How a nanobody was refitted, on the computer, to a DUF4102 domain

The target was a DUF4102 domain-containing protein from Orbaceae, and the binder was a nanobody of 120 residues, numbered sequentially along the chain. Everything said here about structure and binding was calculated, not measured at the bench, and whether any of these designs truly binds is unknown.

Target sequence: MARKTHPLTDTQIKAAKPRDKDYSLFDGGGMYLLVKSNNSKIWRFKYTRPYAKKGALISFGSYPEVSLQQARKQRDEARGLIKQGVDPQEHKTEQEQRKHDEITITLKR

Starting nanobody: QVQLQESGGGLVQPGGSLRLSCTASESFFFINIMGWYRQISGKERELVARINIFTGDTDYSDSVKGRFTITRDNTKNTVYLQMNSLKRGDTAVYYCNADYDDDDGEKEIWGQGTQVTVSS

Modelled complex:
Amino acid sequence: MARKTHPLTDTQIKAAKPRDKDYSLFDGGGMYLLVKSNNSKIWRFKYTRPYAKKGALISFGSYPEVSLQQARKQRDEARGLIKQGVDPQEHKTEQEQRKHDEITITLKR
Amino acid sequence: QVQLQESGGGLVQPGGSLRLSCTASESFFFINIMGWYRQISGKERELVARINIFTGDTDYSDSVKGRFTITRDNTKNTVYLQMNSLKRGDTAVYYCNADYDDDDGEKEIWGQGTQVTVSS
């Protein structure tokens, strides 16, 4: 495996085939595509938590439902949050809870 | 911030074996690829072997294929280079290298180097 010096292309992602073991294609800036042996392709982002100074991992969803460009947008948003001292995983959890609460309120009869 | 510590170099006769170790000062969480490079005196540093920390996939230079084996122990934050059937041409300083990648970007980390001398 050659050391990656350039960001991924759609061609590389489409050509990626499953192997006997999971493997990763690195885009940089903490983001990579996990290619699972069952041919699932999952966007992952590894970062340092702003307050705890400990490594963390968040998923941006699956390829192709989440495109390379959409995944990069999520990475850039997460990096912006980290720069502001906001943990992207905690932020995402709070947003999911707010959406759940809004749906529950809307469905109230 | 991550530091790499090599060990296991030394003097060996042709046909002999050595095992190099490289330990990272932190867990492998942010490390994508680790490997070994060597610098033969008067020459530029060249790839010897590397391993993908997630998958275990390996890559070897043609000059060492079949003789050298890179492995990893993620629980010890360590990679190993088993060097068998050593030749005088394998005499070099061996450097551990890591591809570190986090939210600030991708960067290379180098060890201090360990001397391997193959002499009759």

In the starting model, all three binding loops (CDRs) met the target. In CDR1, F29 lay against the target's K46, G55 and A56, F30 covered K46 to T48 and G55, and N32 touched F26 and hydrogen-bonded to K46. In CDR2, R50 rested on A2, F54 on F26 and T55 on D22 and Y23, while D57 formed a salt bridge with R19. In CDR3, D101 and D102 engaged the backbone of G29 and G30, D103 sat among F45, Y47 and I82, and E106 paired with K4. This design was the first baseline. Each mutant was compared with the baseline of its moment, and replaced it only when it ranked higher.

The first mutant carried three substitutions: I31W in CDR1, and N52I and F54M in CDR2. Together they were predicted to impair binding, so the baseline stayed. I31 had only grazed the target's K46, N52 had lightly touched M1, S24 and F26, and F54 had covered F26. The model gave no trustworthy placement for the mutant, so its new contacts are unknown. One possible reason is that N52I put a greasy side chain where a polar one had faced S24.

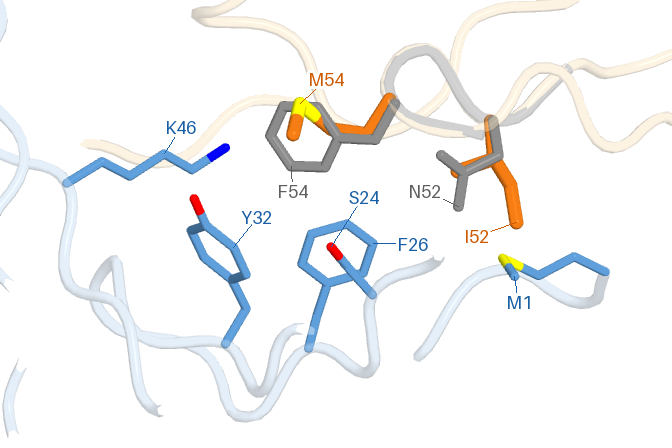
Close-up of F54M and N52I laid onto the earlier design's pose, with old side chains in gray, new ones in orange and the target's M1, S24, F26, Y32 and K46 in blue. In every panel, a dashed line is a polar contact in that particular model; the text follows the consensus of the predictions, so the two can differ.

The next mutant combined two CDR1 substitutions, F29D and I33L. The predicted effect was negative, and the baseline was kept. F29 had been resting on the target's K46, G55 and A56, whereas I33 had only light contact with M1, A2 and R3. Again no reliable pose emerged. Aspartate is charged and smaller than phenylalanine, so it probably could not replace the greasy contact with G55 and A56.

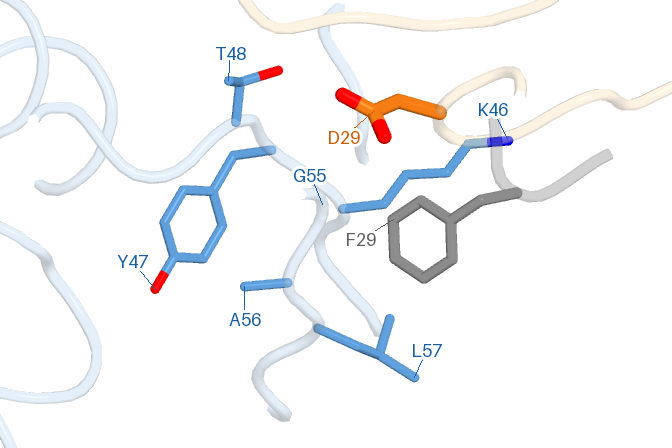
Close-up of F29D laid onto the earlier design's pose, with the target's K46, Y47, T48, G55, A56 and L57.

Then came N52V in CDR2 with E108G near the end of CDR3. This pair was predicted to be damaging and was dropped. N52 had its light contacts with M1, S24 and F26 on the target, and E108 had brushed R3. The mutant's own contacts could not be read with confidence. Glycine removed a negative charge close to the positive R3, which may have contributed, but the two substitutions were not separated.

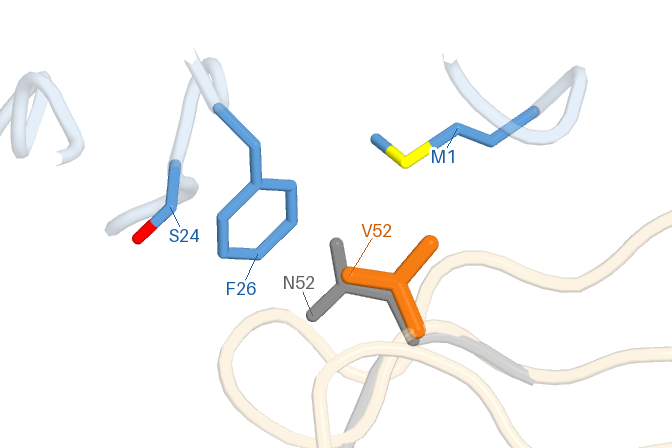
Close-up of N52V laid onto the earlier design's pose, with the target's M1, S24 and F26.

The following mutant paired F29L in CDR1 with D102T in CDR3. A predicted loss followed, and the baseline did not change. F29 had covered K46, G55 and A56 on the target; D102 had joined G30 backbone to backbone. The model did not settle on a dependable position for either new residue. Leucine is greasy but lacks the aromatic ring, which may matter against this surface.

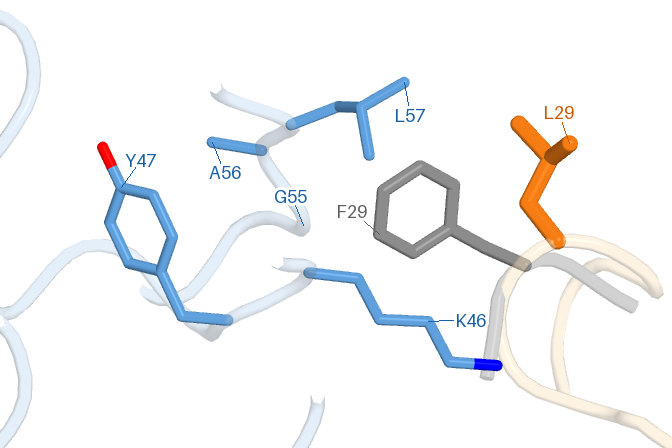
Close-up of F29L laid onto the earlier design's pose, with the target's K46, Y47, G55, A56 and L57.

I33S in CDR1 and E106K in CDR3 were tried together next. Binding was predicted to be impaired, and neither substitution was carried forward. I33 had made only slight contact with the target's M1, A2 and R3, but E106 had held a salt bridge with K4. No clear pose was available afterward. Lysine at 106 would have set positive charge against positive charge, a likely handicap.

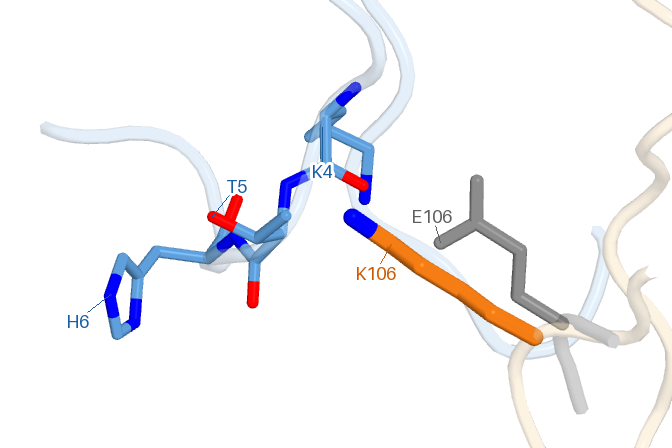
Close-up of E106K laid onto the earlier design's pose, with the target's K4, T5 and H6.

Another mutant kept to the same region with I33S, N52E and E106D. It was predicted to be strongly advantageous, and all three substitutions entered the new baseline. S33 kept only a light touch on the target's R3. E52 gained contact with Y23, S24 and F26 and hydrogen-bonded to both the side chain and backbone of S24. D106 gave up the salt bridge with K4 for a hydrogen bond to the backbone of G29. Elsewhere, N32 gained a hydrogen bond to T5, and T55 one to the backbone of D22. The added polar contacts at S24 may explain part of the gain, though no substitution was tested alone.

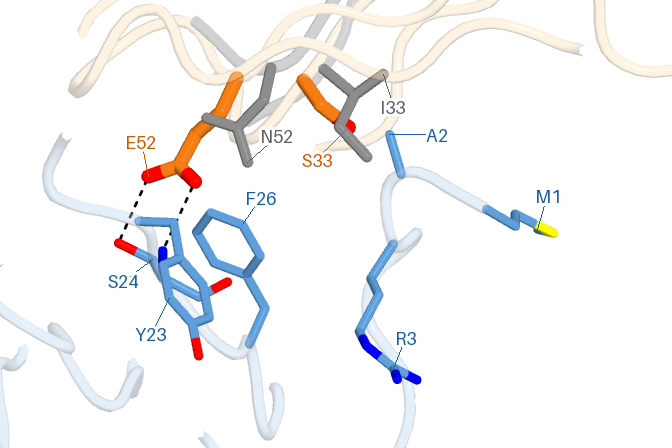
Close-up of N52E and I33S, with the target's M1, A2, R3, Y23, S24 and F26.

From that baseline, F54Y and T55N were introduced side by side in CDR2. They were predicted to be severely harmful, and the baseline held. F54 by now had only slight contact with the target's R44, but T55 hydrogen-bonded to the backbone of D22 and lay against D22 and Y23. What replaced those contacts is uncertain. Asparagine is larger than threonine and may have fitted poorly there.

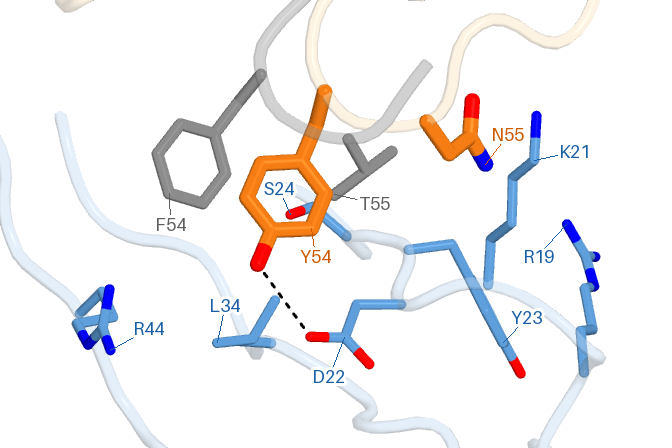
Close-up of T55N and F54Y, with the target's R19, K21, D22, Y23, S24, L34 and R44.

E52W and T55W in CDR2 were then joined by D102T in CDR3. The predicted loss was large, and all three were set aside. E52 had been bonded to S24 and resting on Y23 and F26 of the target, T55 had held D22 and Y23, and D102 had lightly touched G29 and G30. The mutant had no pose worth interpreting. Tryptophan is bulky and uncharged, so it was probably a poor substitute for either compact threonine or acidic glutamate.

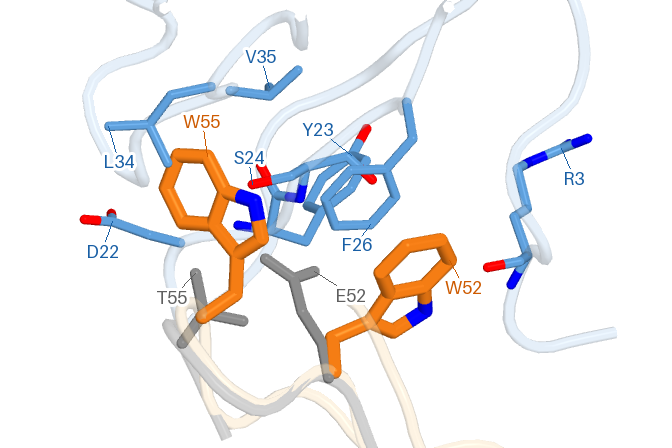
Close-up of T55W and E52W laid onto the earlier design's pose, with the target's R3, D22, Y23, S24, F26, L34 and V35.

The next pair was I31F in CDR1 and E108D in CDR3. It was predicted to be very damaging, leaving the baseline in place. I31 had merely skimmed the target's K46, while E108 had formed a salt bridge with K4. The new arrangement could not be trusted. Aspartate keeps the negative charge but is shorter, so it may not have reached K4 as well.

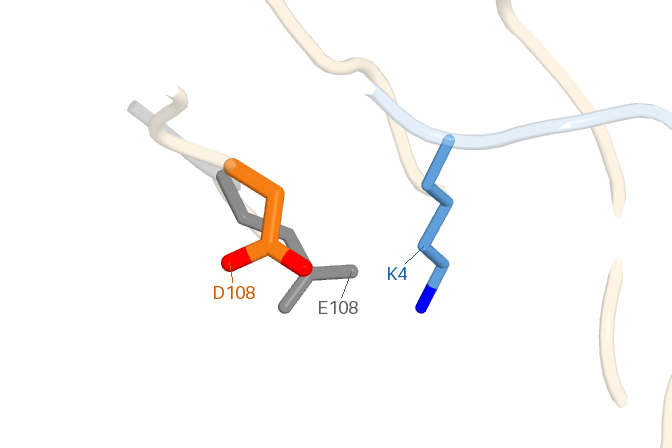
Close-up of E108D laid onto the earlier design's pose, with the target's K4.

F29A in CDR1 was combined with D59P at the far end of CDR2. This was another large predicted loss, and the baseline survived. F29 had its usual place over the target's K46, G55 and A56, and D59 had hydrogen-bonded to the backbone of M1. The contacts of the replacements remained unresolved. Alanine is far smaller than phenylalanine and would be expected to leave much of that surface uncovered.

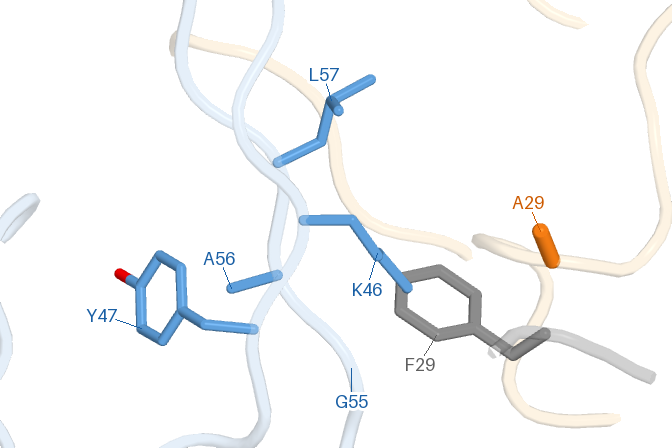
Close-up of F29A, with the target's K46, Y47, G55, A56 and L57.

F30L in CDR1 went in with D59N in CDR2. The combination was predicted to be harmful, and it was not adopted. This time the pose could be read. L30 kept its backbone hydrogen bond to the target's K46 and its contact with Y47, but lost the cover F30 had given K46, T48 and G55. N59 lost D59's hold on M1. N32 and D99 also lost hydrogen bonds to T5. The smaller, non-aromatic leucine probably accounts for some of the lost contact.

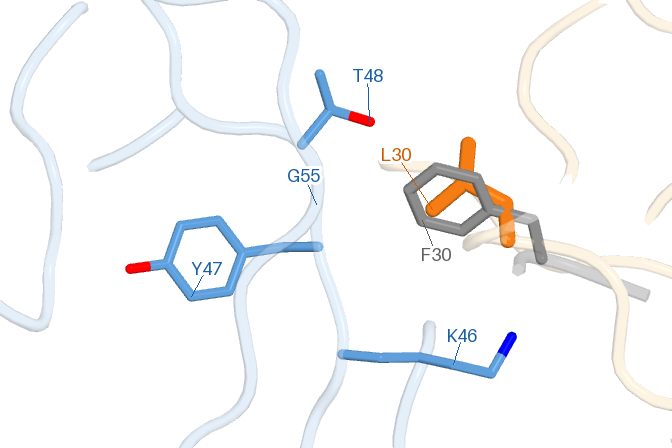
Close-up of F30L, with the target's K46, Y47, T48 and G55.

A further mutant carried N32V in CDR1 and D103I in CDR3. It was predicted to improve binding, and both substitutions joined the baseline. V32 kept F26 but lost the hydrogen bonds to the target's T5 and K46. I103 lost the bond D103 had made to the backbone of T48, yet now lay against F45, Y47, R79 and I82. The whole pose shifted as well. Greasy isoleucine plausibly suits F45 and I82 better than charged aspartate, although the shared credit cannot be divided.

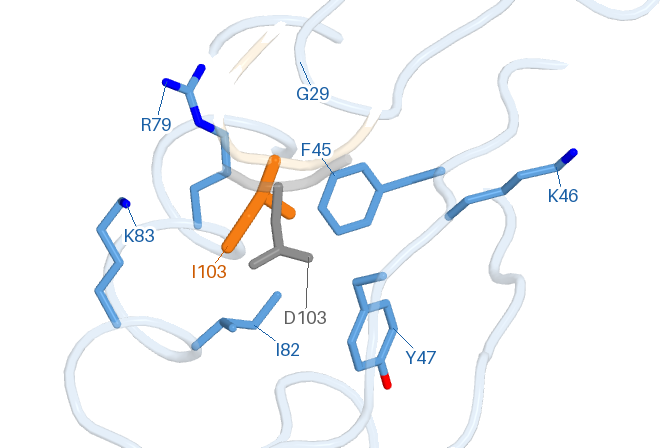
Close-up of D103I, with the target's G29, F45, K46, Y47, R79, I82 and K83.

V32N then restored asparagine in CDR1, alongside T55H in CDR2. Binding was predicted to be badly impaired, and the baseline stayed put. N32 recovered its hydrogen bonds to the target's T5 and K46, and H55 touched D22, Y23 and L34 and bonded to S24. Those gains do not explain the result. The pose moved, however, and F30 lost its contact with K46 and Y47, which may be part of the cost.

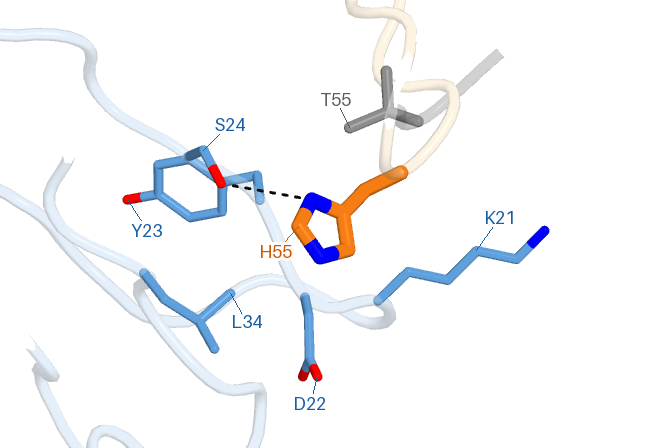
Close-up of T55H, with the target's K21, D22, Y23, S24 and L34.

F29N in CDR1, F54R in CDR2 and D101E in CDR3 came next as a trio. They were predicted to be highly damaging, and none was retained. F29 had covered K46, G55 and A56 of the target, F54 had rested on D22, Y23 and L34, and D101 had bonded to the backbone of G29 and G30. No convincing pose replaced these. Polar asparagine was probably a weak stand-in for the aromatic ring at 29.

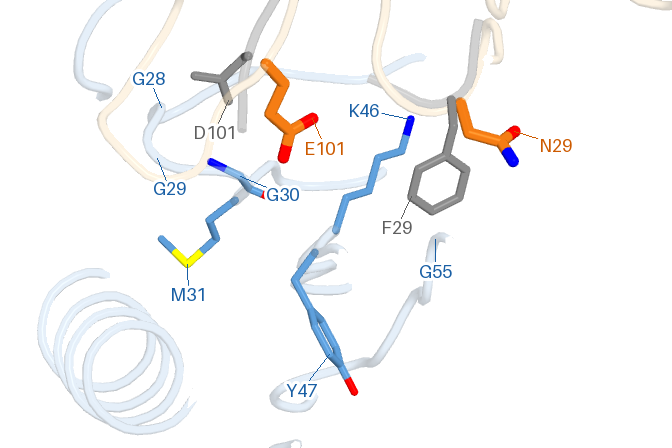
Close-up of D101E and F29N laid onto the earlier design's pose, with the target's G28, G29, G30, M31, K46, Y47 and G55.

V32N returned with S33I, both in CDR1. The predicted effect was positive, and this mutant became the baseline. N32 regained hydrogen bonds to the target's T5 and K46 while keeping F26. I33 lay against A2, R3 and F26, where S33 had held nothing steadily. E52 also recovered its contact with Y23 and its bonds to S24, while F54 let go of D22 and Y23. Greasy isoleucine probably suits A2 and F26 better than small, polar serine.

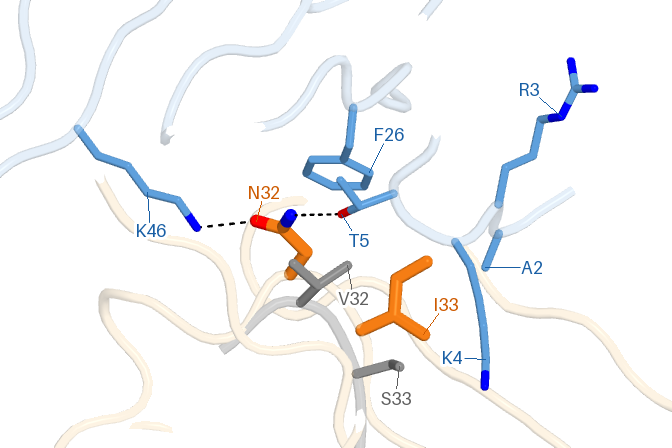
Close-up of V32N and S33I, with the target's A2, R3, K4, T5, F26 and K46.

G56V and D57R in CDR2 were joined by E108M in CDR3. A predicted loss resulted, and the baseline was unchanged. G56 had barely met the target's K21, and V56 met nothing steadily. D57 had paired with R19, but R57 placed a second positive charge near it, a likely source of repulsion. M108 traded the salt bridge with K4 for contact with R3, and I33 lost its hold on A2 and R3.

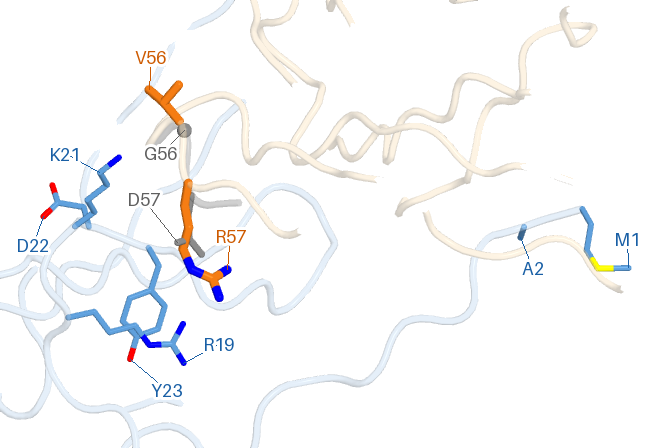
Close-up of D57R and G56V, with the target's M1, A2, R19, K21, D22 and Y23.

F29L, in CDR1, was tried again, with G56R in CDR2 and I103L in CDR3. This mutant was predicted to be severely damaging, and the baseline stood. L29 kept G55 but lost contact with the target's K46 and A56, though its backbone bonded to K46. R56 touched K21 no more than glycine had. L103 kept I82 but lost F45 and its cover of R79. Leucine's lack of an aromatic ring may again have counted at 29.

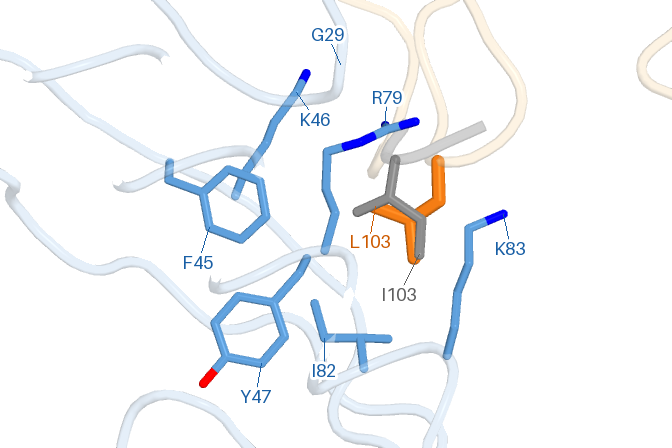
Close-up of I103L, with the target's G29, F45, K46, Y47, R79, I82 and K83.

The overall best was therefore the mutant that restored N32 and I33. It differed from the start by N52E, D103I and E106D, and was predicted to be far better than it.

Final nanobody: QVQLQESGGGLVQPGGSLRLSCTASESFFFINIMGWYRQISGKERELVARIEIFTGDTDYSDSVKGRFTITRDNTKNTVYLQMNSLKRGDTAVYYCNADYDDIDGDKEIWGQGTQVTVSS

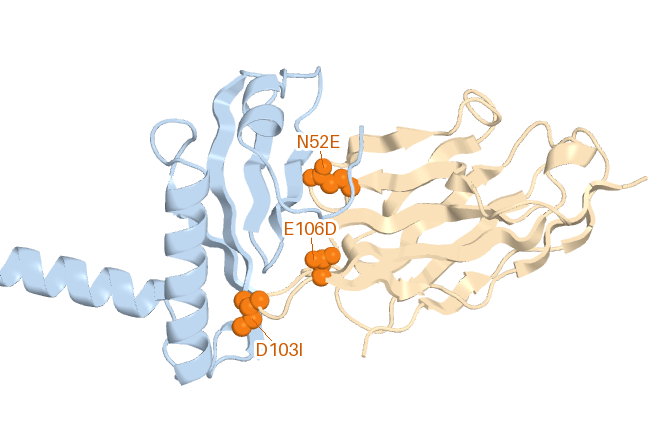
The whole final complex, with the target in pale blue, the binder in pale orange and the side chains that differ from the start as orange spheres.

What, then, did this target seem to want? The predictions favored phenylalanine at 29, over the target's K46, G55 and A56: aspartate, leucine, alanine and asparagine all appeared in losing mutants, always with partners. Phenylalanine at 30 was also favored, on the evidence of one paired trial. At 52, near S24, glutamate was favored, while isoleucine, valine and tryptophan fared badly. At 55, compact threonine beside D22 and Y23 outlasted asparagine, tryptophan and histidine.

Acids suited the positive parts of the target: D57 facing R19, and E108 facing K4, where glycine, aspartate and methionine all came with losses. At 106, lysine looked like a poor choice beside K4, while aspartate belonged to a winning trio. D101, D102 and D59 were best left alone, though each was tested only in company. At 103, next to F45 and I82, isoleucine was favored over the original aspartate, and leucine did not match it.

Two positions call for more caution. Valine at 32 rose with D103I, and asparagine then returned with I33, so the predictions lean toward N32 and I33 together without proving either alone. Substitutions at 31, 54 and 56 never appeared in a winning mutant, even where the contacts were slight. The things to avoid, as far as these predictions go, are positive charge near R19 or K4, loss of the aromatic ring at 29, and bulk at 55.